Student: How does a binder grip a surface where aromatic rings and very small residues lie among charged side chains? The target is profilin from Noccaea caerulescens: MSGWDAYVKALTGNGQITGAAIYGQGKPPALWAASSASFIKADEVSALNTGLADSKAFDALSGTGFFINGVKFMKLNSELGHVIRGKQGEQAAVAAFSKKAIIIAVGKASPQEISNPVEKMAADLSAKGF

The starting binder is a nanobody, numbered sequentially like the target rather than by an antibody scheme: QVQLQESGGGLVQAGGSLRLSCAASGSLSSDYAMGWYRQAPGKQRELVAHSPSPDLFVYADSVKGRFTISRDNAKNTVYLQMNSLKPEDTAVYYCNAVELRERGSARAYWGQGTQVTVSS

Computed backbone of the complex, before any changes:
Amino acid sequence: MSGWDAYVKALTGNGQITGAAIYGQGKPPALWAASSASFIKADEVSALNTGLADSKAFDALSGTGFFINGVKFMKLNSELGHVIRGKQGEQAAVAAFSKKAIIIAVGKASPQEISNPVEKMAADLSAKGF
Amino acid sequence: QVQLQESGGGLVQAGGSLRLSCAASGSLSSDYAMGWYRQAPGKQRELVAHSPSPDLFVYADSVKGRFTISRDNAKNTVYLQMNSLKPEDTAVYYCNAVELRERGSARAYWGQGTQVTVSS
Repeated sequence: MSGWDAYVKALTGNGQITGAAIYGQGKPPALWAASSASFIKADEVSALNTGLADSKAFDALSGTGFFINGVKFMKLNSELGHVIRGKQGEQAAVAAFSKKAIIIAVGKASPQEISNPVEKMAADLSAKGF
Repeated sequence: QVQLQESGGGLVQAGGSLRLSCAASGSLSSDYAMGWYRQAPGKQRELVAHSPSPDLFVYADSVKGRFTISRDNAKNTVYLQMNSLKPEDTAVYYCNAVELRERGSARAYWGQGTQVTVSS
């Protein structure tokens, strides 16, 4: 078990987050850990990585939405370089940058309820140099 | 090199409590994920509790509400408080420390283990 598996389990262990993954930023992003092999597709992570890093791609997601395992989420209150938040029905999705990683989670809760633990983890990883 | 030393194991009656300690020596920083695994005879080693960072805690379903992991970063020590022990908790308990790495690989360090035996 990699050390990153424990971080993913910490996210999903609160009961509101139903799936999560951590990728290293890059072209392409590199998988560090995921709650399941089918949680998110590689091209979907790349779109989130680019959308968090580039202002034009970030703005374009407001029109196109973003995808997690083929499910489209409408982009909501988000911050370039920091966090993308979205909603699809009763599900919320969040992708947040740390210094070197992208943390992605989905759950049956409000976007803020999913975003809080994800952003806290991103800050913790950044403090560790990740 | 990091070395881990467990203590606090022993024989206890069902319903009793034990507190395991794991002291780390060497160059272990506060950035290591630390926790506890156990292995019963004839079974695979399984996660009991883990603290990937100071404010994050992971527990196996079988121990939730009974076991508590905590850390004392000043002493480079992690603890496992085990309450309401059952015979099913009988195992060798191993301390684990995991160094994180960017490529999804992590260096793991393991203690020698401490025996916990819960009698009915």

Tutor: It has to cover nonpolar surface without stranding charges away from water. This site combines a helix bearing Gly3, Trp4, Ala6 and Tyr7, another bearing Lys120, Asp124 and Lys128, and nearby Trp32, Lys100 and Phe130. All the structures and binding effects we discuss are computed predictions, not laboratory measurements.

Student: Take P52R with R103I. In the binder's CDR2, Pro52 rests on target Ala6 and Tyr7 and makes a backbone hydrogen bond to Tyr7. Arg103, in CDR3, only grazes target Trp32.

Tutor: The pair brings a large predicted loss against the starting design, with no reliable binding pose. Arginine may put a charge against a nonpolar patch, but either mutation could be responsible.

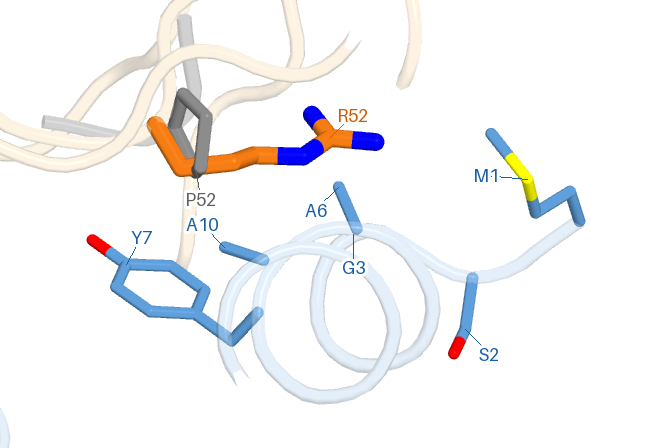
P52R laid onto the earlier pose near target Ala6 and Tyr7, with the old side chain gray, the new one orange and target residues blue. Dashes in these pictures mark polar contacts in a single prediction; some don't hold up in repeat predictions, and the text doesn't count them.

Student: What about L100F? The binder's Leu100, in CDR3, nestles against target Gly3, Trp4, Tyr7 and Phe130.

Tutor: It is predicted to be strongly deleterious, and the variant finds no convincing placement. Both residues are hydrophobic, so shape is the likely issue: a flat, rigid ring may not fit where branched leucine does.

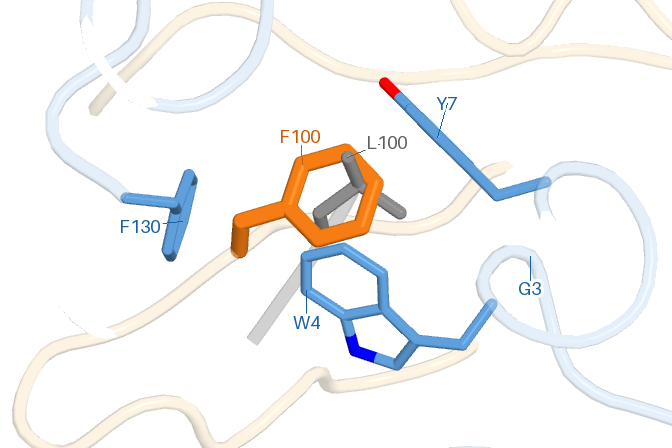
L100F beside target Gly3, Trp4, Tyr7 and Phe130.

Student: And D55G with G104E? In CDR2, Asp55 lies against target Lys120 and forms a salt bridge with it. Gly104, in CDR3, brushes target Ser2, Trp4 and Trp32.

Tutor: Together they are predicted to be neutral, so the starting design remains the current lead. Gly55 has no steady contact, and Glu104 only skims target Ser2, Leu31 and Trp32. The salt bridge may be worth little, as exposed ones often are, unless the two mutations offset each other.

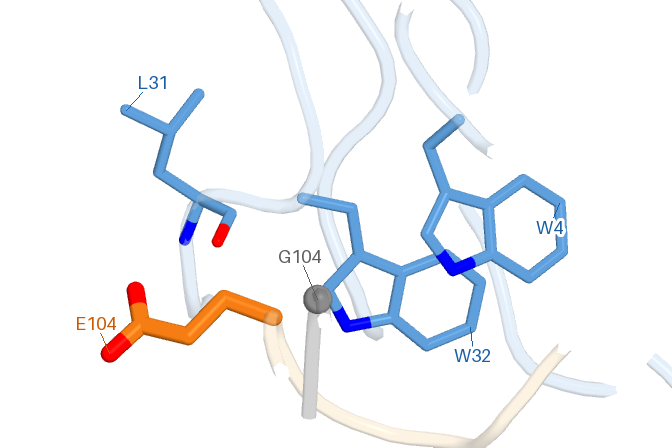
G104E near target Trp4, Leu31 and Trp32.

Student: The binder's Ser53, in CDR2, hydrogen-bonds to target Asp124. How does S53N fare?

Tutor: That is a predicted loss, and the pose becomes uncertain. Asparagine can also donate hydrogen bonds, but its larger amide may suit this spot less well than a compact hydroxyl.

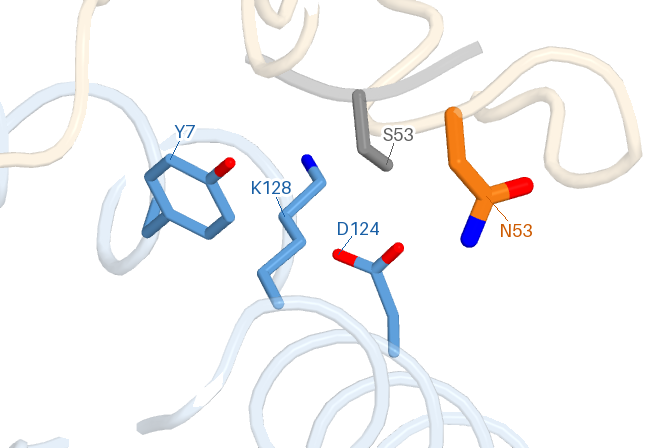
S53N near target Tyr7, Asp124 and Lys128.

Student: Suppose P52A and S53Q come together, changing the proline on target Ala6 and Tyr7 and the serine bonded to Asp124.

Tutor: The combination is predicted to be deleterious, with no dependable pose. Alanine offers less nonpolar surface, and glutamine is another larger replacement for serine, but their effects cannot be separated.

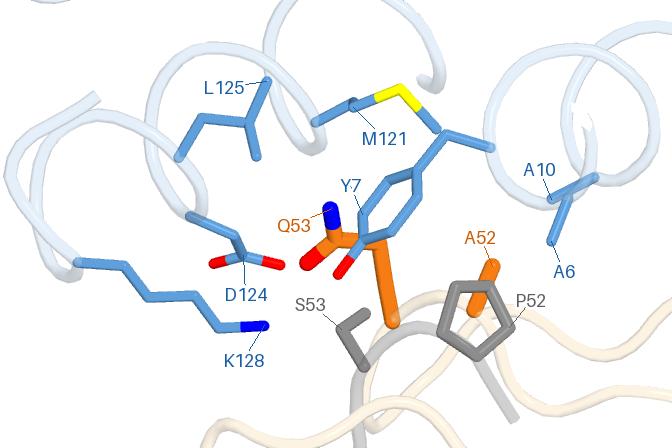
P52A and S53Q near target Ala6, Tyr7, Asp124 and Lys128.

Student: What happens with D31N and P54V? Asp31, in CDR1, leans on target Lys128, while Pro54, in CDR2, has no regular contact.

Tutor: This variant gives a predicted gain and becomes the current lead. Asn31 lies against target Phe130, and Val54 still makes no steady contact. Binder Val98 reaches target Ser2, while Ser53 loses its hydrogen bond to Asp124 and Asp55 its packing on Lys120. A neutral amide may sit more easily beside a ring, or removing proline may relax CDR2. Either way, the serine's bond looks dispensable.

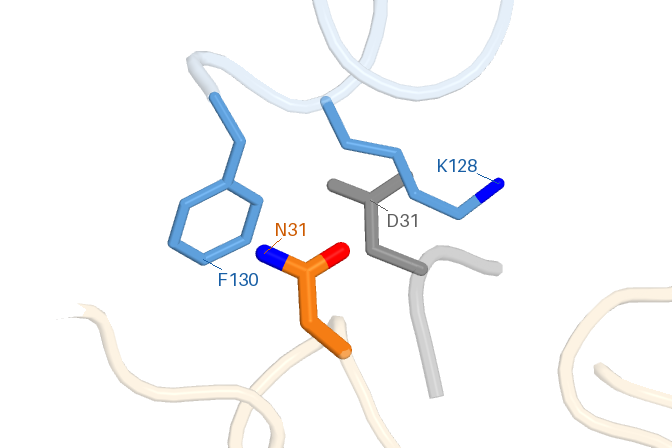
D31N with target Lys128 and Phe130.

Student: On that lead, consider L100F with E102Q. Leu100 still meets target Gly3, Trp4, Tyr7 and Phe130. Glu102, also in CDR3, touches target Trp32 and Phe130 and forms a salt bridge with target Lys100.

Tutor: The predicted loss is large, and no clear pose emerges. Glutamine cannot form a salt bridge, but L100F was already costly alone, so this says little about the glutamate's worth.

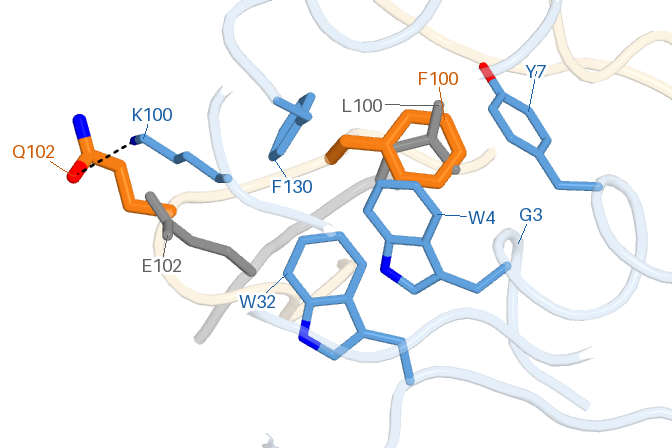
L100F and E102Q among target Trp4, Tyr7, Trp32, Lys100 and Phe130.

Student: How about L56K with L100Y? Leu56, in CDR2, lies on target Tyr7, and Leu100 occupies its aromatic pocket.

Tutor: They are predicted to be severely deleterious, leaving the placement unresolved. One puts a charge at a nonpolar contact and the other a bulky ring in the pocket. Either could explain it.

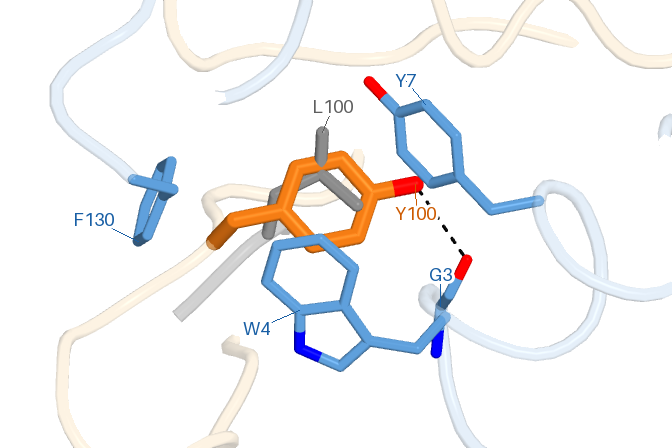
L100Y beside target Gly3, Trp4, Tyr7 and Phe130.

Student: And S53R with L100V? In the current lead, Ser53 only grazes target Tyr7, Asp124 and Lys128, while Leu100 keeps its pocket contacts.

Tutor: Here the predicted loss is steep, without a trustworthy pose. Valine may be too short to fill the pocket, and arginine may crowd the serine's place, but neither is isolated.

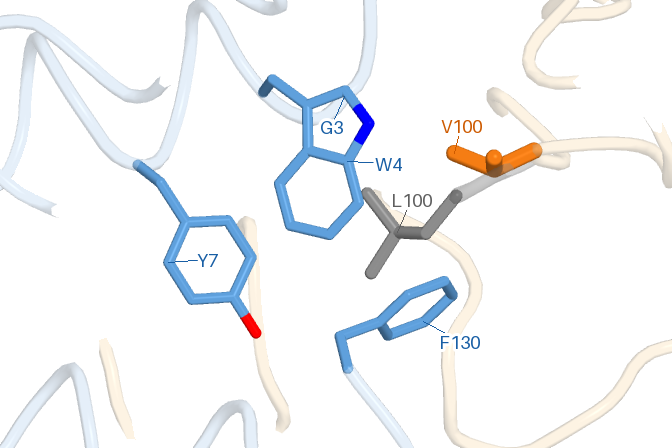
L100V laid onto the earlier pose near target Gly3, Trp4, Tyr7 and Phe130.

Student: Take V58K with L100E. The binder's Val58, in CDR2, sits against target Lys9 and Ala10, and Leu100 among the target's rings.

Tutor: This pair is predicted to be highly deleterious, and the binder has no settled position. Lys58 might repel target Lys9, while Glu100 would have to shed water to enter a nonpolar pocket. Both are plausible causes.

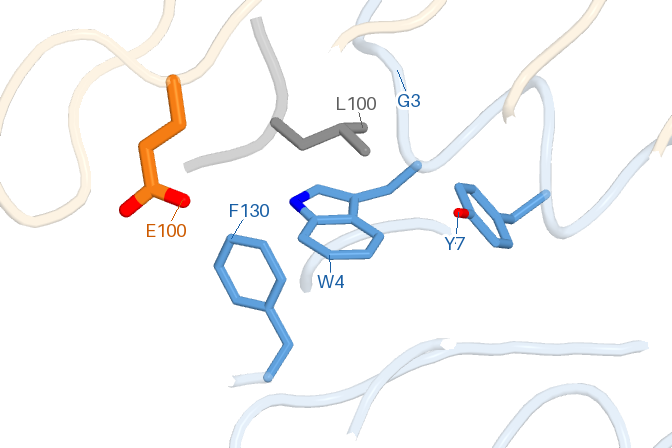
L100E laid onto the earlier pose near target Gly3, Trp4, Tyr7 and Phe130.

Student: What do A33I and G104A do? Ala33, in CDR1, just reaches target Gly3, and Gly104 now has no consistent contact.

Tutor: They are predicted to be beneficial, and both join the current lead. Ile33 covers target Gly3, Ala6 and Tyr7, and Ala104 meets target Trp32. Binder His50 gains contact with Ala6, and Arg103 a backbone hydrogen bond to Trp4. Binder Asp55 no longer sits close to the like-charged Asp124, though Val98 leaves Ser2. The added nonpolar bulk probably fills gaps, but neither mutation can take the credit alone.

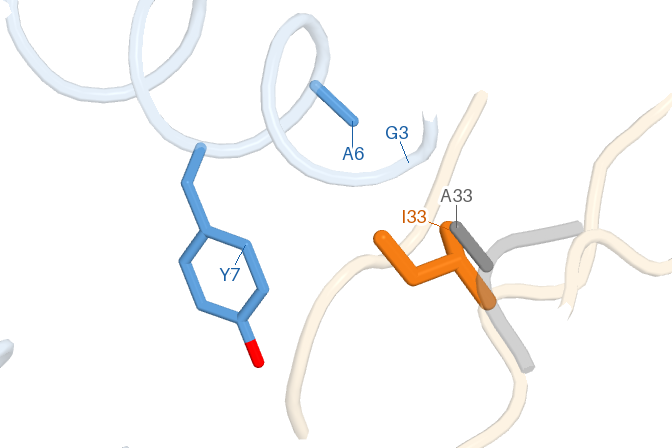
A33I with target Gly3, Ala6 and Tyr7.

Student: And P52L by itself? Pro52 still lies on target Ala6 and Tyr7, with its backbone bond to Tyr7.

Tutor: A predicted gain makes this the current lead. Leu52 keeps those contacts and adds a backbone hydrogen bond to target Lys128, although binder Ile33 loses touch with Ala6. Leucine may preserve the nonpolar cover while freeing the backbone from proline's ring. Arginine and alanine, each tried in a pair, would also free it but supply no comparable hydrophobic branch.

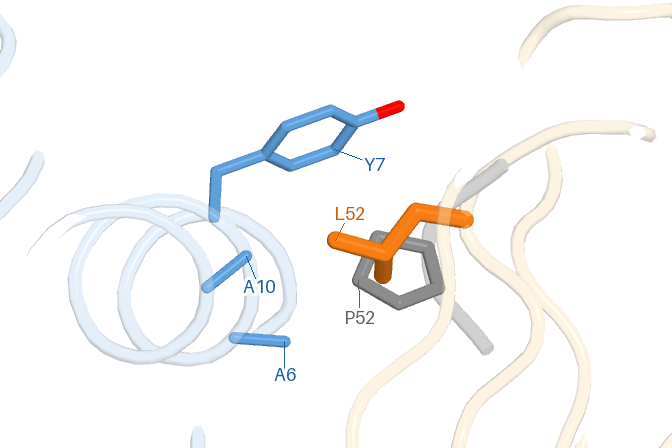
P52L with target Ala6, Tyr7 and Ala10.

Student: With that in place, what does L100Y do alone? Leu100 remains against target Gly3, Trp4, Tyr7 and Phe130.

Tutor: It causes a large predicted loss, with no credible pose. Tyrosine is therefore damaging without any second mutation, probably because its ring and hydroxyl fit the pocket poorly.

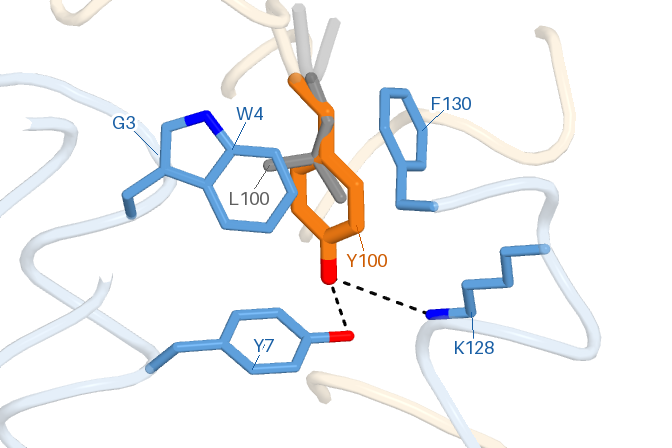
L100Y near target Trp4, Tyr7, Lys128 and Phe130.

Student: Consider Y32N with L100F. The binder's Tyr32, in CDR1, makes no lasting target contact, while Leu100 sits in the same pocket.

Tutor: The variant is predicted to be strongly deleterious. Asn32 makes no steady contact either, and Phe100 touches target Trp4, Tyr7, Lys128 and Phe130 but not Gly3. Binder Asn31 leaves Phe130, and the backbone bonds from Leu52 to Tyr7 and Arg101 to Trp4 disappear. The ring may displace its neighbours, though Y32N could contribute.

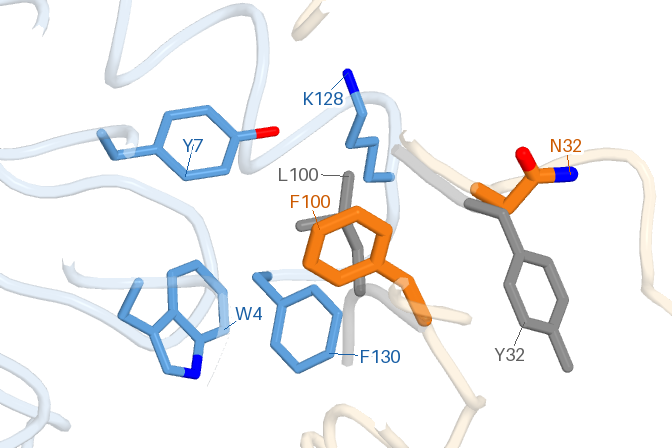
L100F and Y32N near target Trp4, Tyr7, Lys128 and Phe130, with the old binder laid onto the new pose.

Student: What if L100F comes with R101L? Next to the pocket-bound Leu100, binder Arg101 makes a backbone hydrogen bond to target Trp4.

Tutor: The result is a heavy predicted loss. Phe100 contacts target Trp4, Tyr7 and Phe130, while Leu101 only brushes Phe130 and lacks the bond to Trp4. The binder also loses Asn31's contact with Phe130, Leu52's bond to Tyr7 and Asp55's salt bridge to Lys120. That spread suggests the binder sits differently, with either mutation possibly involved.

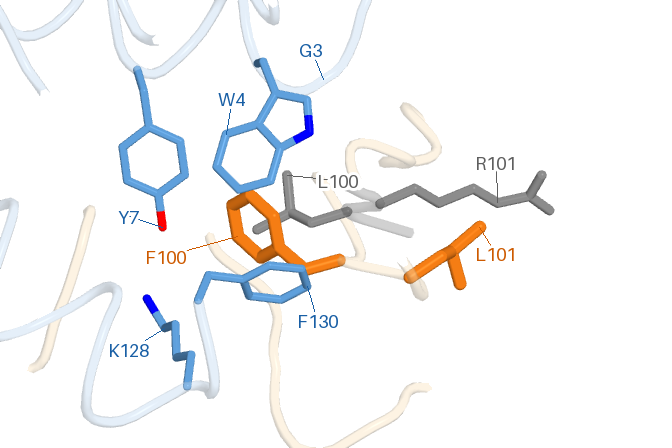
L100F and R101L near target Trp4, Tyr7 and Phe130.

Student: And L56M with L100F? Leu56 now rests on target Tyr7 and Ala10, and Leu100 on Gly3, Trp4, Tyr7 and Phe130.

Tutor: These are predicted to be very deleterious. Met56 touches target Tyr7, Met121 and Asp124, and Phe100 retains the leucine's partners. However, binder Leu52 loses its bond to Tyr7, Glu102 its packing on target Lys100, and Ala104 its contact with target Trp32. The ring may be accommodated at the expense of other contacts, with methionine's share unknown.

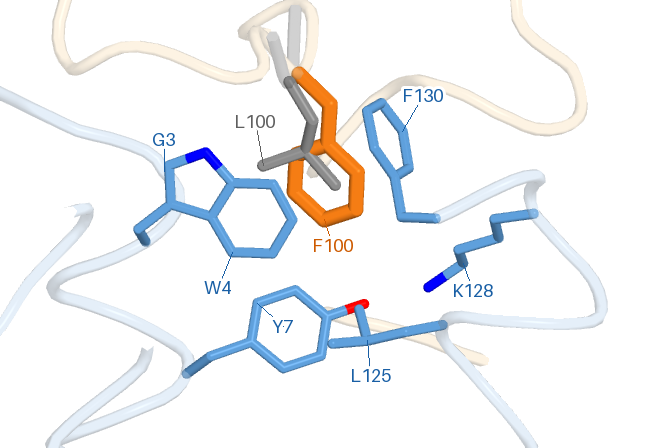
L100F among target Gly3, Trp4, Tyr7 and Phe130.

Student: How does L100F alone fare in the current lead, where Leu100 has those same pocket partners?

Tutor: It produces a large predicted loss. Phe100 touches the same target residues, but the pose shifts. Binder Ala104 gains a backbone bond to Trp4, while Asn31 leaves Phe130, Ile33 leaves Gly3 and Leu52 loses its bond to Tyr7. The ring seems to lever the other loops away, so keeping a residue's own contacts does not guarantee a fit.

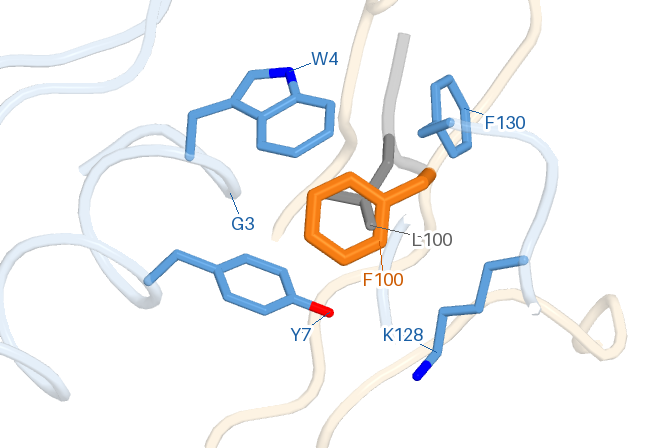
L100F with target Gly3, Trp4, Tyr7, Lys128 and Phe130.

Student: Which design is best overall?

Tutor: The one carrying D31N, A33I, P52L, P54V and G104A. It shows a large predicted gain over the start, with moderate confidence in its interface. Its sequence is: QVQLQESGGGLVQAGGSLRLSCAASGSLSSNYIMGWYRQAPGKQRELVAHSLSVDLFVYADSVKGRFTISRDNAKNTVYLQMNSLKPEDTAVYYCNAVELRERASARAYWGQGTQVTVSS

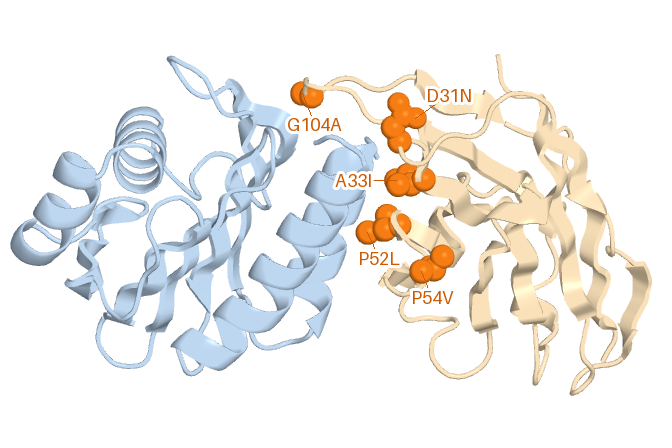
The whole final complex, with the target pale blue, the binder pale orange and side chains that differ from the start as orange spheres.

Student: So what does this target want from a binder?

Tutor: The predictions favor leucine at binder position 100, against target Gly3, Trp4, Tyr7 and Phe130. They also favor nonpolar cover along the target's first helix, supplied by Ile33, Leu52, Leu56 and Val58, with the gain from Leu52 shown on its own. Backbone hydrogen bonds link binder Leu52 to Tyr7 and Lys128, and Arg101 and Arg103 to Trp4.

At the rim, binder Asn31 meets target Phe130 and Ala104 meets target Trp32, though each arrived with another mutation. Binder Glu102 and Asp55 pair with target Lys100 and Lys120, but the first is never tested alone and the second may be expendable.

Above all, the predictions argue against phenylalanine or tyrosine at binder position 100. They also favor serine over larger polar residues at 53. With less certainty, since the evidence comes from paired mutations, they discourage valine at 100 and charges at 52, 56, 58 or 100.